# Substitutions in a minibinder against barrier-to-autointegration factor

Target, barrier-to-autointegration factor: MTTSQKHRDFVAEPMGEKPVGSLVGIGEVLGKKLEERGFDNAYVVLGQFLVLKKDEDLFREWLKDTCGANAKQSRDCFGCLREWCDAFL

Starting binder: PTPESARLTKAEKARLDNVFDGMIELRERLIAELGAENLIEIDAIIFAEISQSPEFLELMKIFQENRNQ

A model of the two together, with the target as the first chain:
Amino acid sequence: MTTSQKHRDFVAEPMGEKPVGSLVGIGEVLGKKLEERGFDNAYVVLGQFLVLKKDEDLFREWLKDTCGANAKQSRDCFGCLREWCDAFL
Amino acid sequence: PTPESARLTKAEKARLDNVFDGMIELRERLIAELGAENLIEIDAIIFAEISQSPEFLELMKIFQENRNQ
């Protein structure tokens, strides 16, 4: 599995108020759908990840149901959030 | 700054854990009381808790401030 530059950039620093499109696997289309649901910032998606107790299956299913993420997109988003939490939390 | 230098302190992590333990318990209680068929409404409640939690927002703001020094 190759790690993208987007993944390295995301996990290299605190997310602050970065937009939801900063999450790995979340491009323009999925980001817009998330923003329509009120998830404007990556940290709000982080909040949902934490409420789901960092569970991979629960989080990826939630992401699929919320913005239509496919298997690769939801795996990548889960992976960057998990690694970010390991680095900063 | 490195990820290690920007990591939450022990006290900050405890505050975050406490906030989310409360939200997790609330979500589990709502599911038990209302049923999984109401997850859309339940997650809307949880979304409001996440997005309006002053403790969570303060912790994310601490990250931003530590990064910008």
């Amino acid at each position: 599995m190759t790690t993208s530059q987007k993944h390295r950039d995301f996990v290299a620093e605190p997310m602050g108020e970065k937009p939801v499109g900063s999450l790995v696997g979340i491009g323009e289309v999925l980001g817009k759908k998330l923003e329509e649901r009120g998830f404007d910032n990556a940290y709000v998606v982080l909040g949902q990840f934490l409420v789901l107790k960092k569970d991979e299956d629960l989080f990826r299913e939630w992401l699929k149901d919320t913005c239509g993420a496919n298997a690769k997109q939801s795996r990548d988003c889960f992976g960057c959030l998990r690694e970010w939490c390991d680095a900063f939390l | 700054p490195t990820p290690e230098s920007a990591r939450l302190t022990k006290a900050e992590k405890a505050r975050l854990d406490n906030v989310f333990d409360g939200m997790i318990e609330l979500r589990e209680r709502l599911i038990a009381e209302l049923g999984a068929e109401n997850l859309i409404e339940i997650d809307a409640i949880i979304f409001a808790e996440i997005s309006q939690s002053p403790e969570f927002l303060e912790l994310m703001k601490i990250f931003q401030e530590n990064r910008n020094q």

All structures and outcomes described here are computed predictions, not laboratory measurements.

## F47G

The first candidate alters binder F47, which rests against target G38, F39 and V44. The calculation strongly favors it, and it becomes the template, the design on which further substitutions are made. Glycine only grazes the target, but binder I40 now reaches target R37 and D65, and binder D43 hydrogen-bonds to target Q48. Removing the ring probably lets helix 2 settle closer.

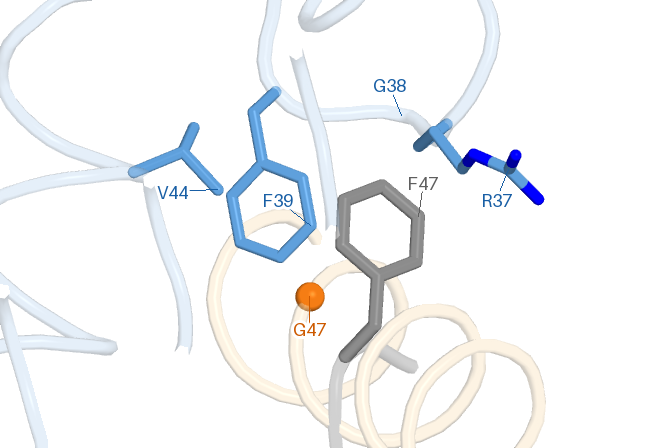
F47G, with the old side chain gray, the new residue orange, and target R37, G38, F39 and V44 blue. These views use one predicted model apiece and draw its polar contacts as dashes; the text goes by what most predictions agree on, which may be fewer bonds.

## R27E, I40V and F63D

Binder R27 brushes target V51 and L52, I40 meets target R37 and D65, and F63 contacts target P14, W84 and F88. Predicted affinity falls sharply. Valine scarcely reaches its partners, aspartate keeps only F88, and the binder's N-terminal loop loses contacts with F88. Reduced nonpolar packing may contribute.

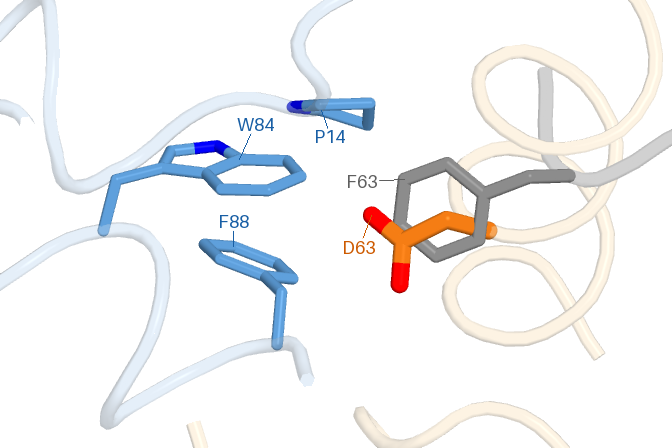
F63D beside target P14, W84 and F88.

## L8V and F56I

Binder L8 pairs its backbone with target F88 and touches L89; binder F56 covers target Y43 and G47. The pair is predicted to be harmless but offers no gain, so the template stays. Valine preserves the loop contacts, as suits a main-chain interaction, and isoleucine retains Y43.

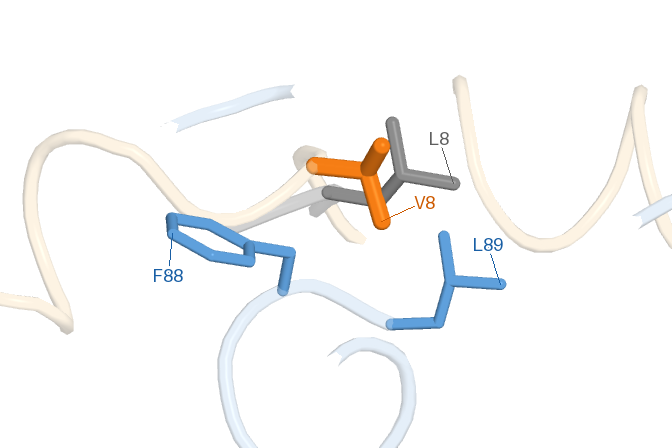
L8V beside target F88 and L89.

## P1F, F20D and D43Y

Binder P1 grazes target A12, F20 covers target G47, L50 and V51, and D43 bonds to target Q48 beside W62. This candidate is strongly disfavored by the calculation, with no reliable binding pose. Charge on a nonpolar patch or loss of the Q48 bond could be responsible.

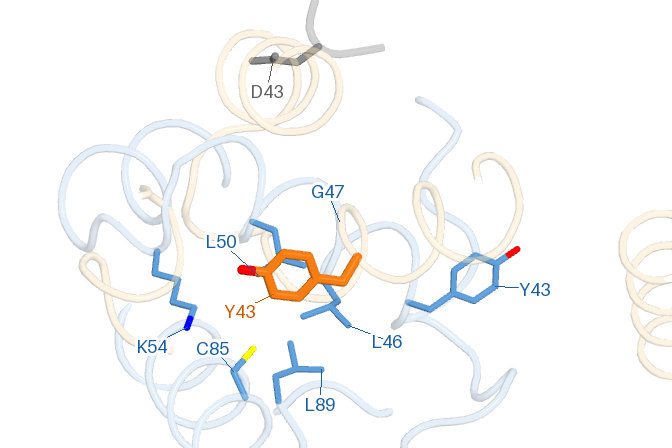
D43Y, overlaid on the template's pose, with target Y43, L46, G47 and L50.

## I24Q and I40K

Binder I24 lies against target V51 and K53, and I40 against target R37 and D65. These substitutions are predicted to weaken binding. Glutamine and lysine bond to the target backbone at L50 and D65, respectively, but apparently do not repay the packing lost along helix 2.

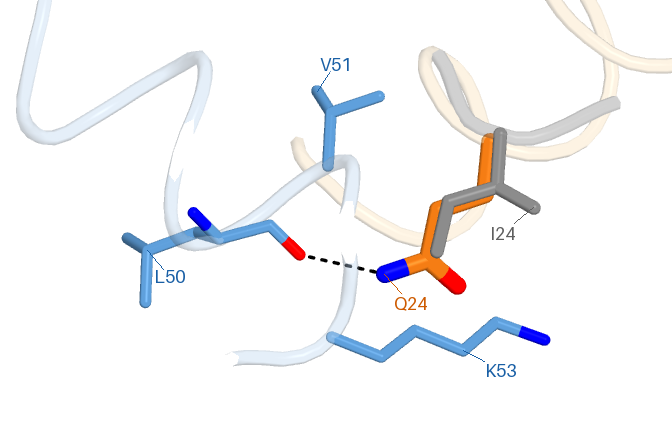
I24Q near target L50, V51 and K53.

## R27Y and I50L

Binder R27 skims target V51 and L52, while I50 sits on target V44, G47 and Q48. The combination is predicted to be very harmful. No dependable complex emerges, so contacts cannot explain the loss.

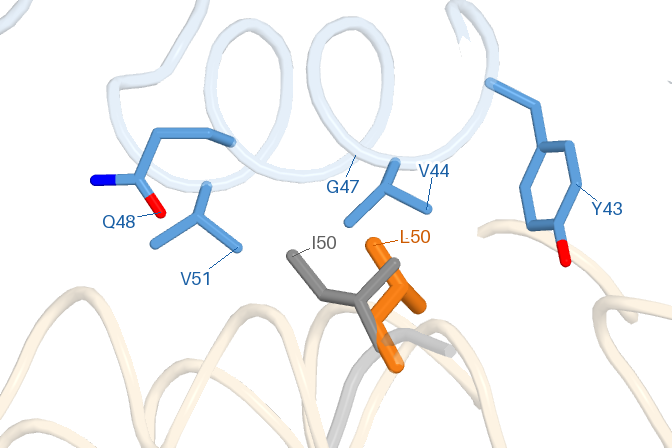
I50L among target V44, G47, Q48 and V51.

## F63N

In helix 3, binder F63 touches target P14, W84 and F88. Predicted affinity is essentially unchanged, and the template is kept. Asparagine still meets P14 and W84, suggesting that the ring is dispensable.

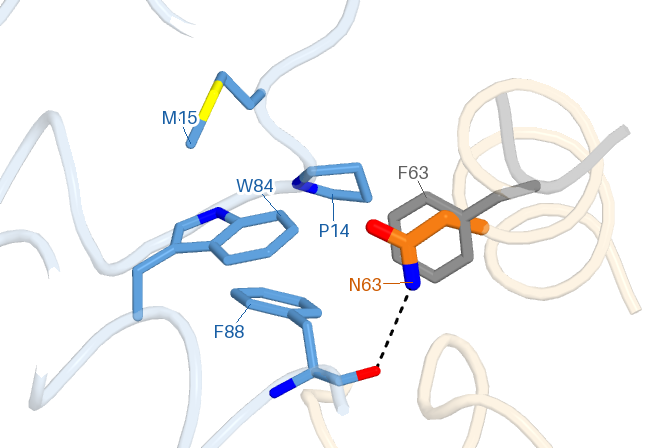
F63N near target P14, M15, W84 and F88.

## L8F and G47I

Binder L8 engages target F88 and L89, whereas G47 hardly reaches target F39 and V44. The calculation disfavors this candidate. Phenylalanine keeps the leucine's contacts and isoleucine meets target F39 and Q48, but binder I40 loses target R37. Renewed bulk at position 47 may displace helix 2.

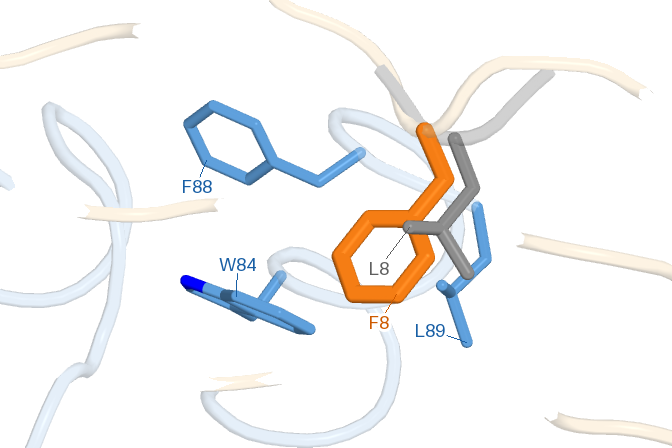
L8F with target W84, F88 and L89.

## L16M and D43L

Binder L16 touches target L89, and D43 bonds to target Q48 while resting on W62. Predicted affinity drops steeply, and the binder cannot be placed reliably. Leucine cannot supply the side-chain hydrogen bond, a plausible cause, although L16M may contribute.

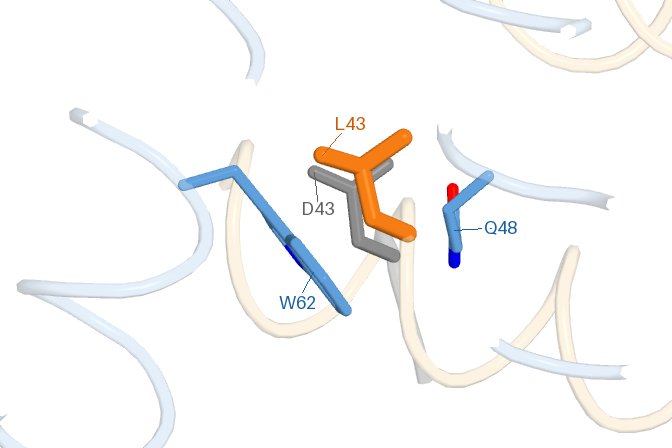
D43L beside target Q48 and W62.

## F20Y, I50F and M60F

Binder F20 and I50 flank target G47, and binder M60 grazes target L46. The set is predicted to weaken binding greatly. The new F60 reaches target Y43, L46 and W84, but Y20 keeps only target L50, and F50 exchanges target V44 and Q48 for V51. Together, the larger residues may crowd this target helix.

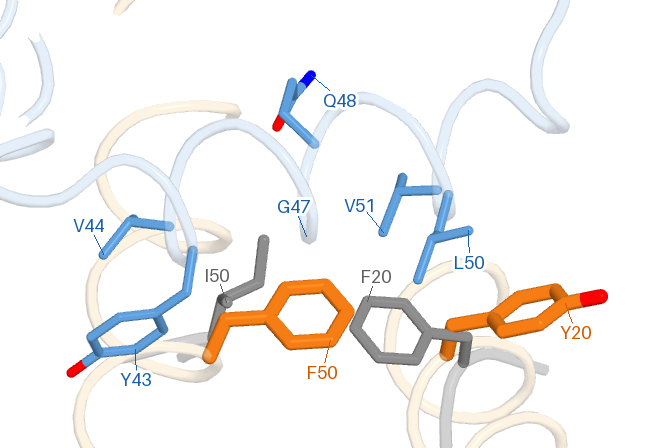
I50F and F20Y along target V44, G47, Q48, L50 and V51.

## K13N, I50Y and S51K

Binder K13 touches target L89, I50 contacts target V44, G47 and Q48, and S51 also meets V44. Predicted affinity rises, and this candidate becomes the template. Hydrogen bonds to the target backbone form from N13 to L89, Y50 to V44 and Q48, and K51 to G38. K51 also makes a salt bridge with target D40. These polar contacts probably help, though no substitution is isolated.

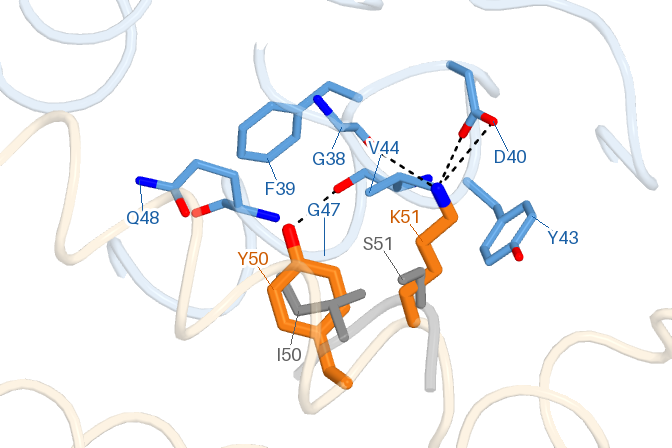
I50Y and S51K with target G38, D40, V44 and Q48.

## P3M, I40W and L57I

Binder P3 rests on target A87 and F88, I40 on target R37, D65 and T66, and L57 on target Y43. The substitutions are predicted to be harmful. Positions 3 and 57 lose steady contact and tryptophan keeps only R37, suggesting a poorer fit at several sites.

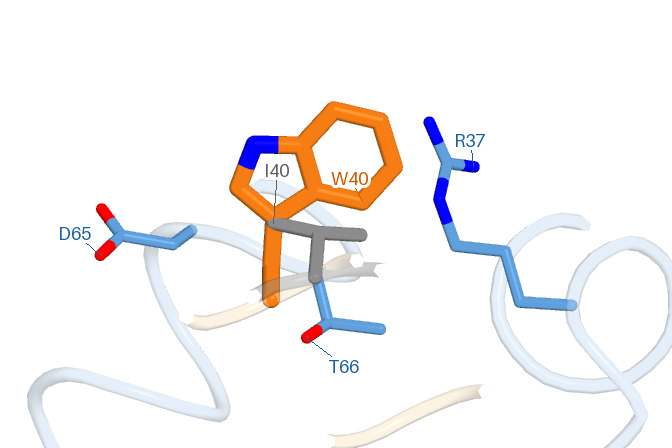
I40W near target R37, D65 and T66.

## R7D, I46F and M60W

Binder R7 bonds to the target backbone at D86, A87 and L89; I46 brushes target V51, and M60 target L46 and W84. The calculation strongly disfavors the candidate and yields no trustworthy pose. Aspartate cannot donate arginine's hydrogen bonds, and the added rings may clash.

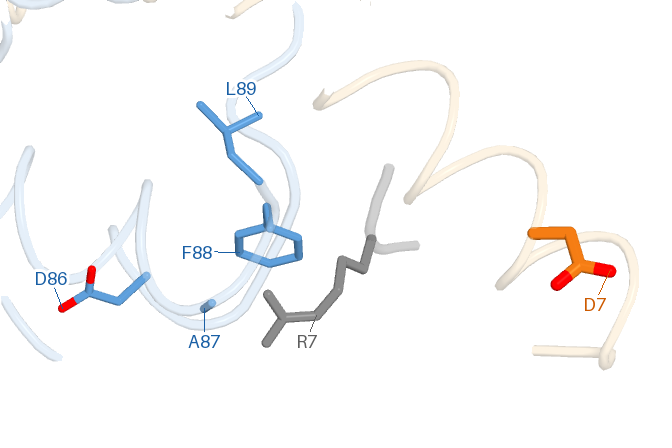
R7D, overlaid on the template's pose, with target D86, A87, F88 and L89.

## K51W, I62L and F63N

Binder K51 engages target G38, D40, Y43 and V44, I62 touches target G16, E17 and Y43, and F63 now lacks a steady partner. Predicted affinity falls greatly, leaving the pose uncertain. Because F63N was tolerated earlier, losing the lysine's salt bridge is a likelier cause, though I62L is not excluded.

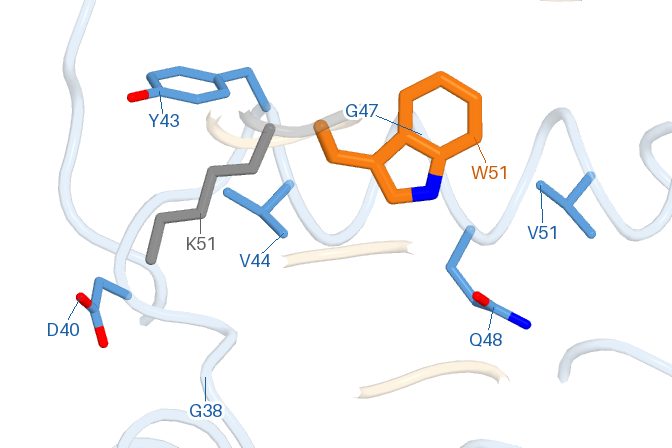
K51W near target G38, D40, Y43 and V44.

## F20I

In helix 1, binder F20 spans target G47, L50 and V51. The substitution is predicted to be neutral and is not adopted here. Isoleucine holds only L50, while binder R27 picks up V51, perhaps compensating.

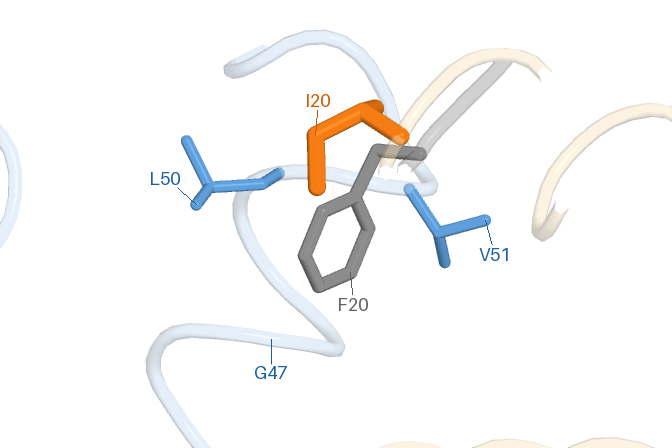
F20I beside target G47, L50 and V51.

## R27L, I40K and F63K

Binder R27 grazes target V51 and L52, I40 meets target R37, D65 and T66, and F63 has no stable contact. The trio is predicted to be very harmful, with no well-defined complex. Both candidates containing I40K fare poorly, possibly because lysine is repelled by target R37.

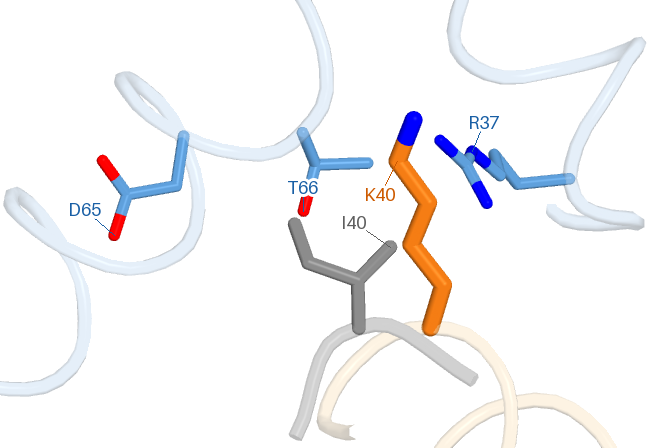
I40K, overlaid on the template's pose, with target R37, D65 and T66.

## R7I

Binder R7 hydrogen-bonds to the target's C-terminal backbone and lies against A87 and F88. Replacing it alone is predicted to weaken binding greatly. Isoleucine merely skims F88, and binder L8 loses its backbone bond, so arginine appears to anchor the loop.

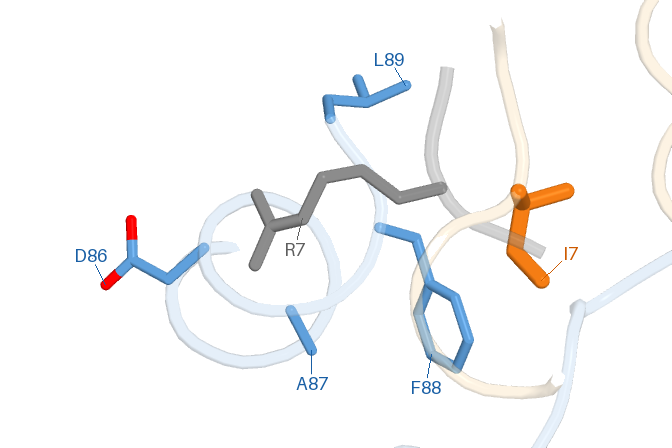
R7I beside target D86, A87, F88 and L89.

## F20I and R67Y

Binder F20 covers target G47, L50 and V51, while R67 has no lasting contact. The pair is predicted to be helpful and enters the template. I20 again keeps only L50, and Y67 settles against target E13 and P14. Since F20I alone was neutral, the tyrosine's packing probably supplies the gain.

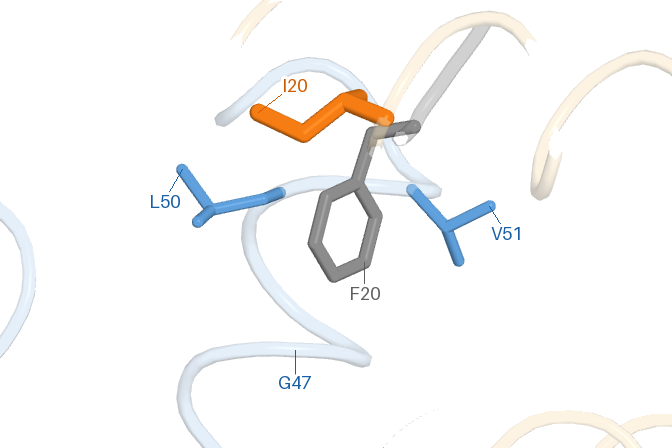
F20I with target G47, L50 and V51.

## I20F, Y50I and Q64E

Binder I20 touches target L50, Y50 bonds to the backbone of target G47, and Q64 meets target P14. The calculation shows no clear preference, so the template stands. F20 regains target G47 and V51, I50 contacts target V44 and G47, and E64 bonds to the backbone of target G16. The tyrosine's hydrogen bond seems dispensable, or else is offset.

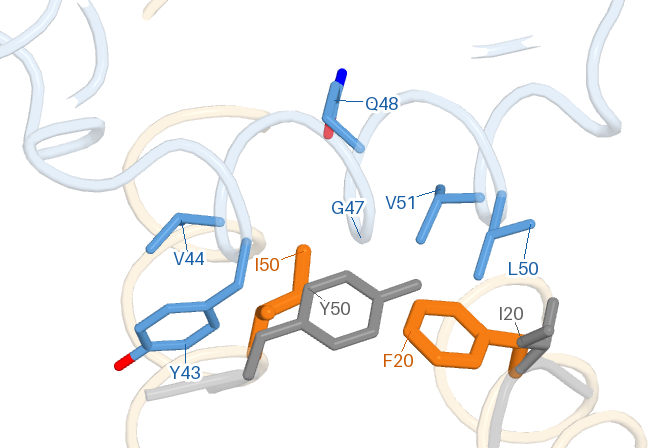
Y50I and I20F along target V44, G47, L50 and V51.

## F47G, K13N, I50Y, S51K, F20I and R67Y combined

The best design carries these substitutions and has a confidently modelled interface. The calculation strongly favors it over the start.

Final binder: PTPESARLTKAENARLDNVIDGMIELRERLIAELGAENLIEIDAIIGAEYKQSPEFLELMKIFQENYNQ

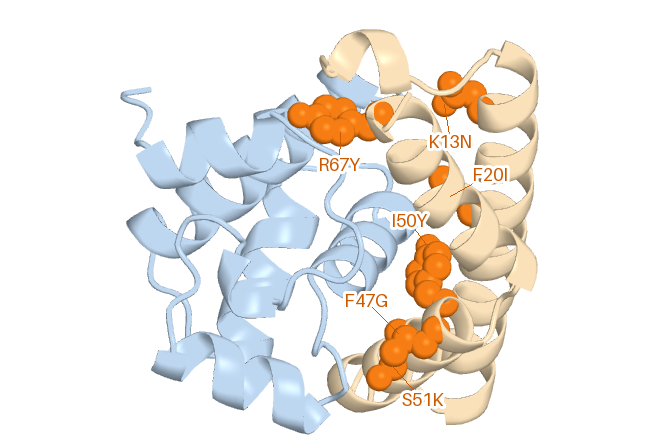
The final complex, with the target pale blue, the binder pale orange and side chains that differ from the start as orange spheres.

The predictions favor a binder that holds the target's C-terminus through arginine at position 7 and the backbone of position 8. In helix 2 they favor glycine at 47, which seems to let I40 reach target R37 and D65, and D43 bond to target Q48. Single substitutions support the choices at 7 and 47. Grouped ones suggest lysine at 51, facing target D40, and tyrosine at 67, against target E13 and P14.

Binder position 20 accepts phenylalanine or isoleucine against target L50, position 50 accepts isoleucine or tyrosine over target G47, and position 63 can tolerate asparagine. The predictions argue against replacing R7 or restoring bulk at 47 and, less directly, against replacing I40, D43 or K51, placing charge at 20, or enlarging several residues together over the target helix spanning Y43 to V51.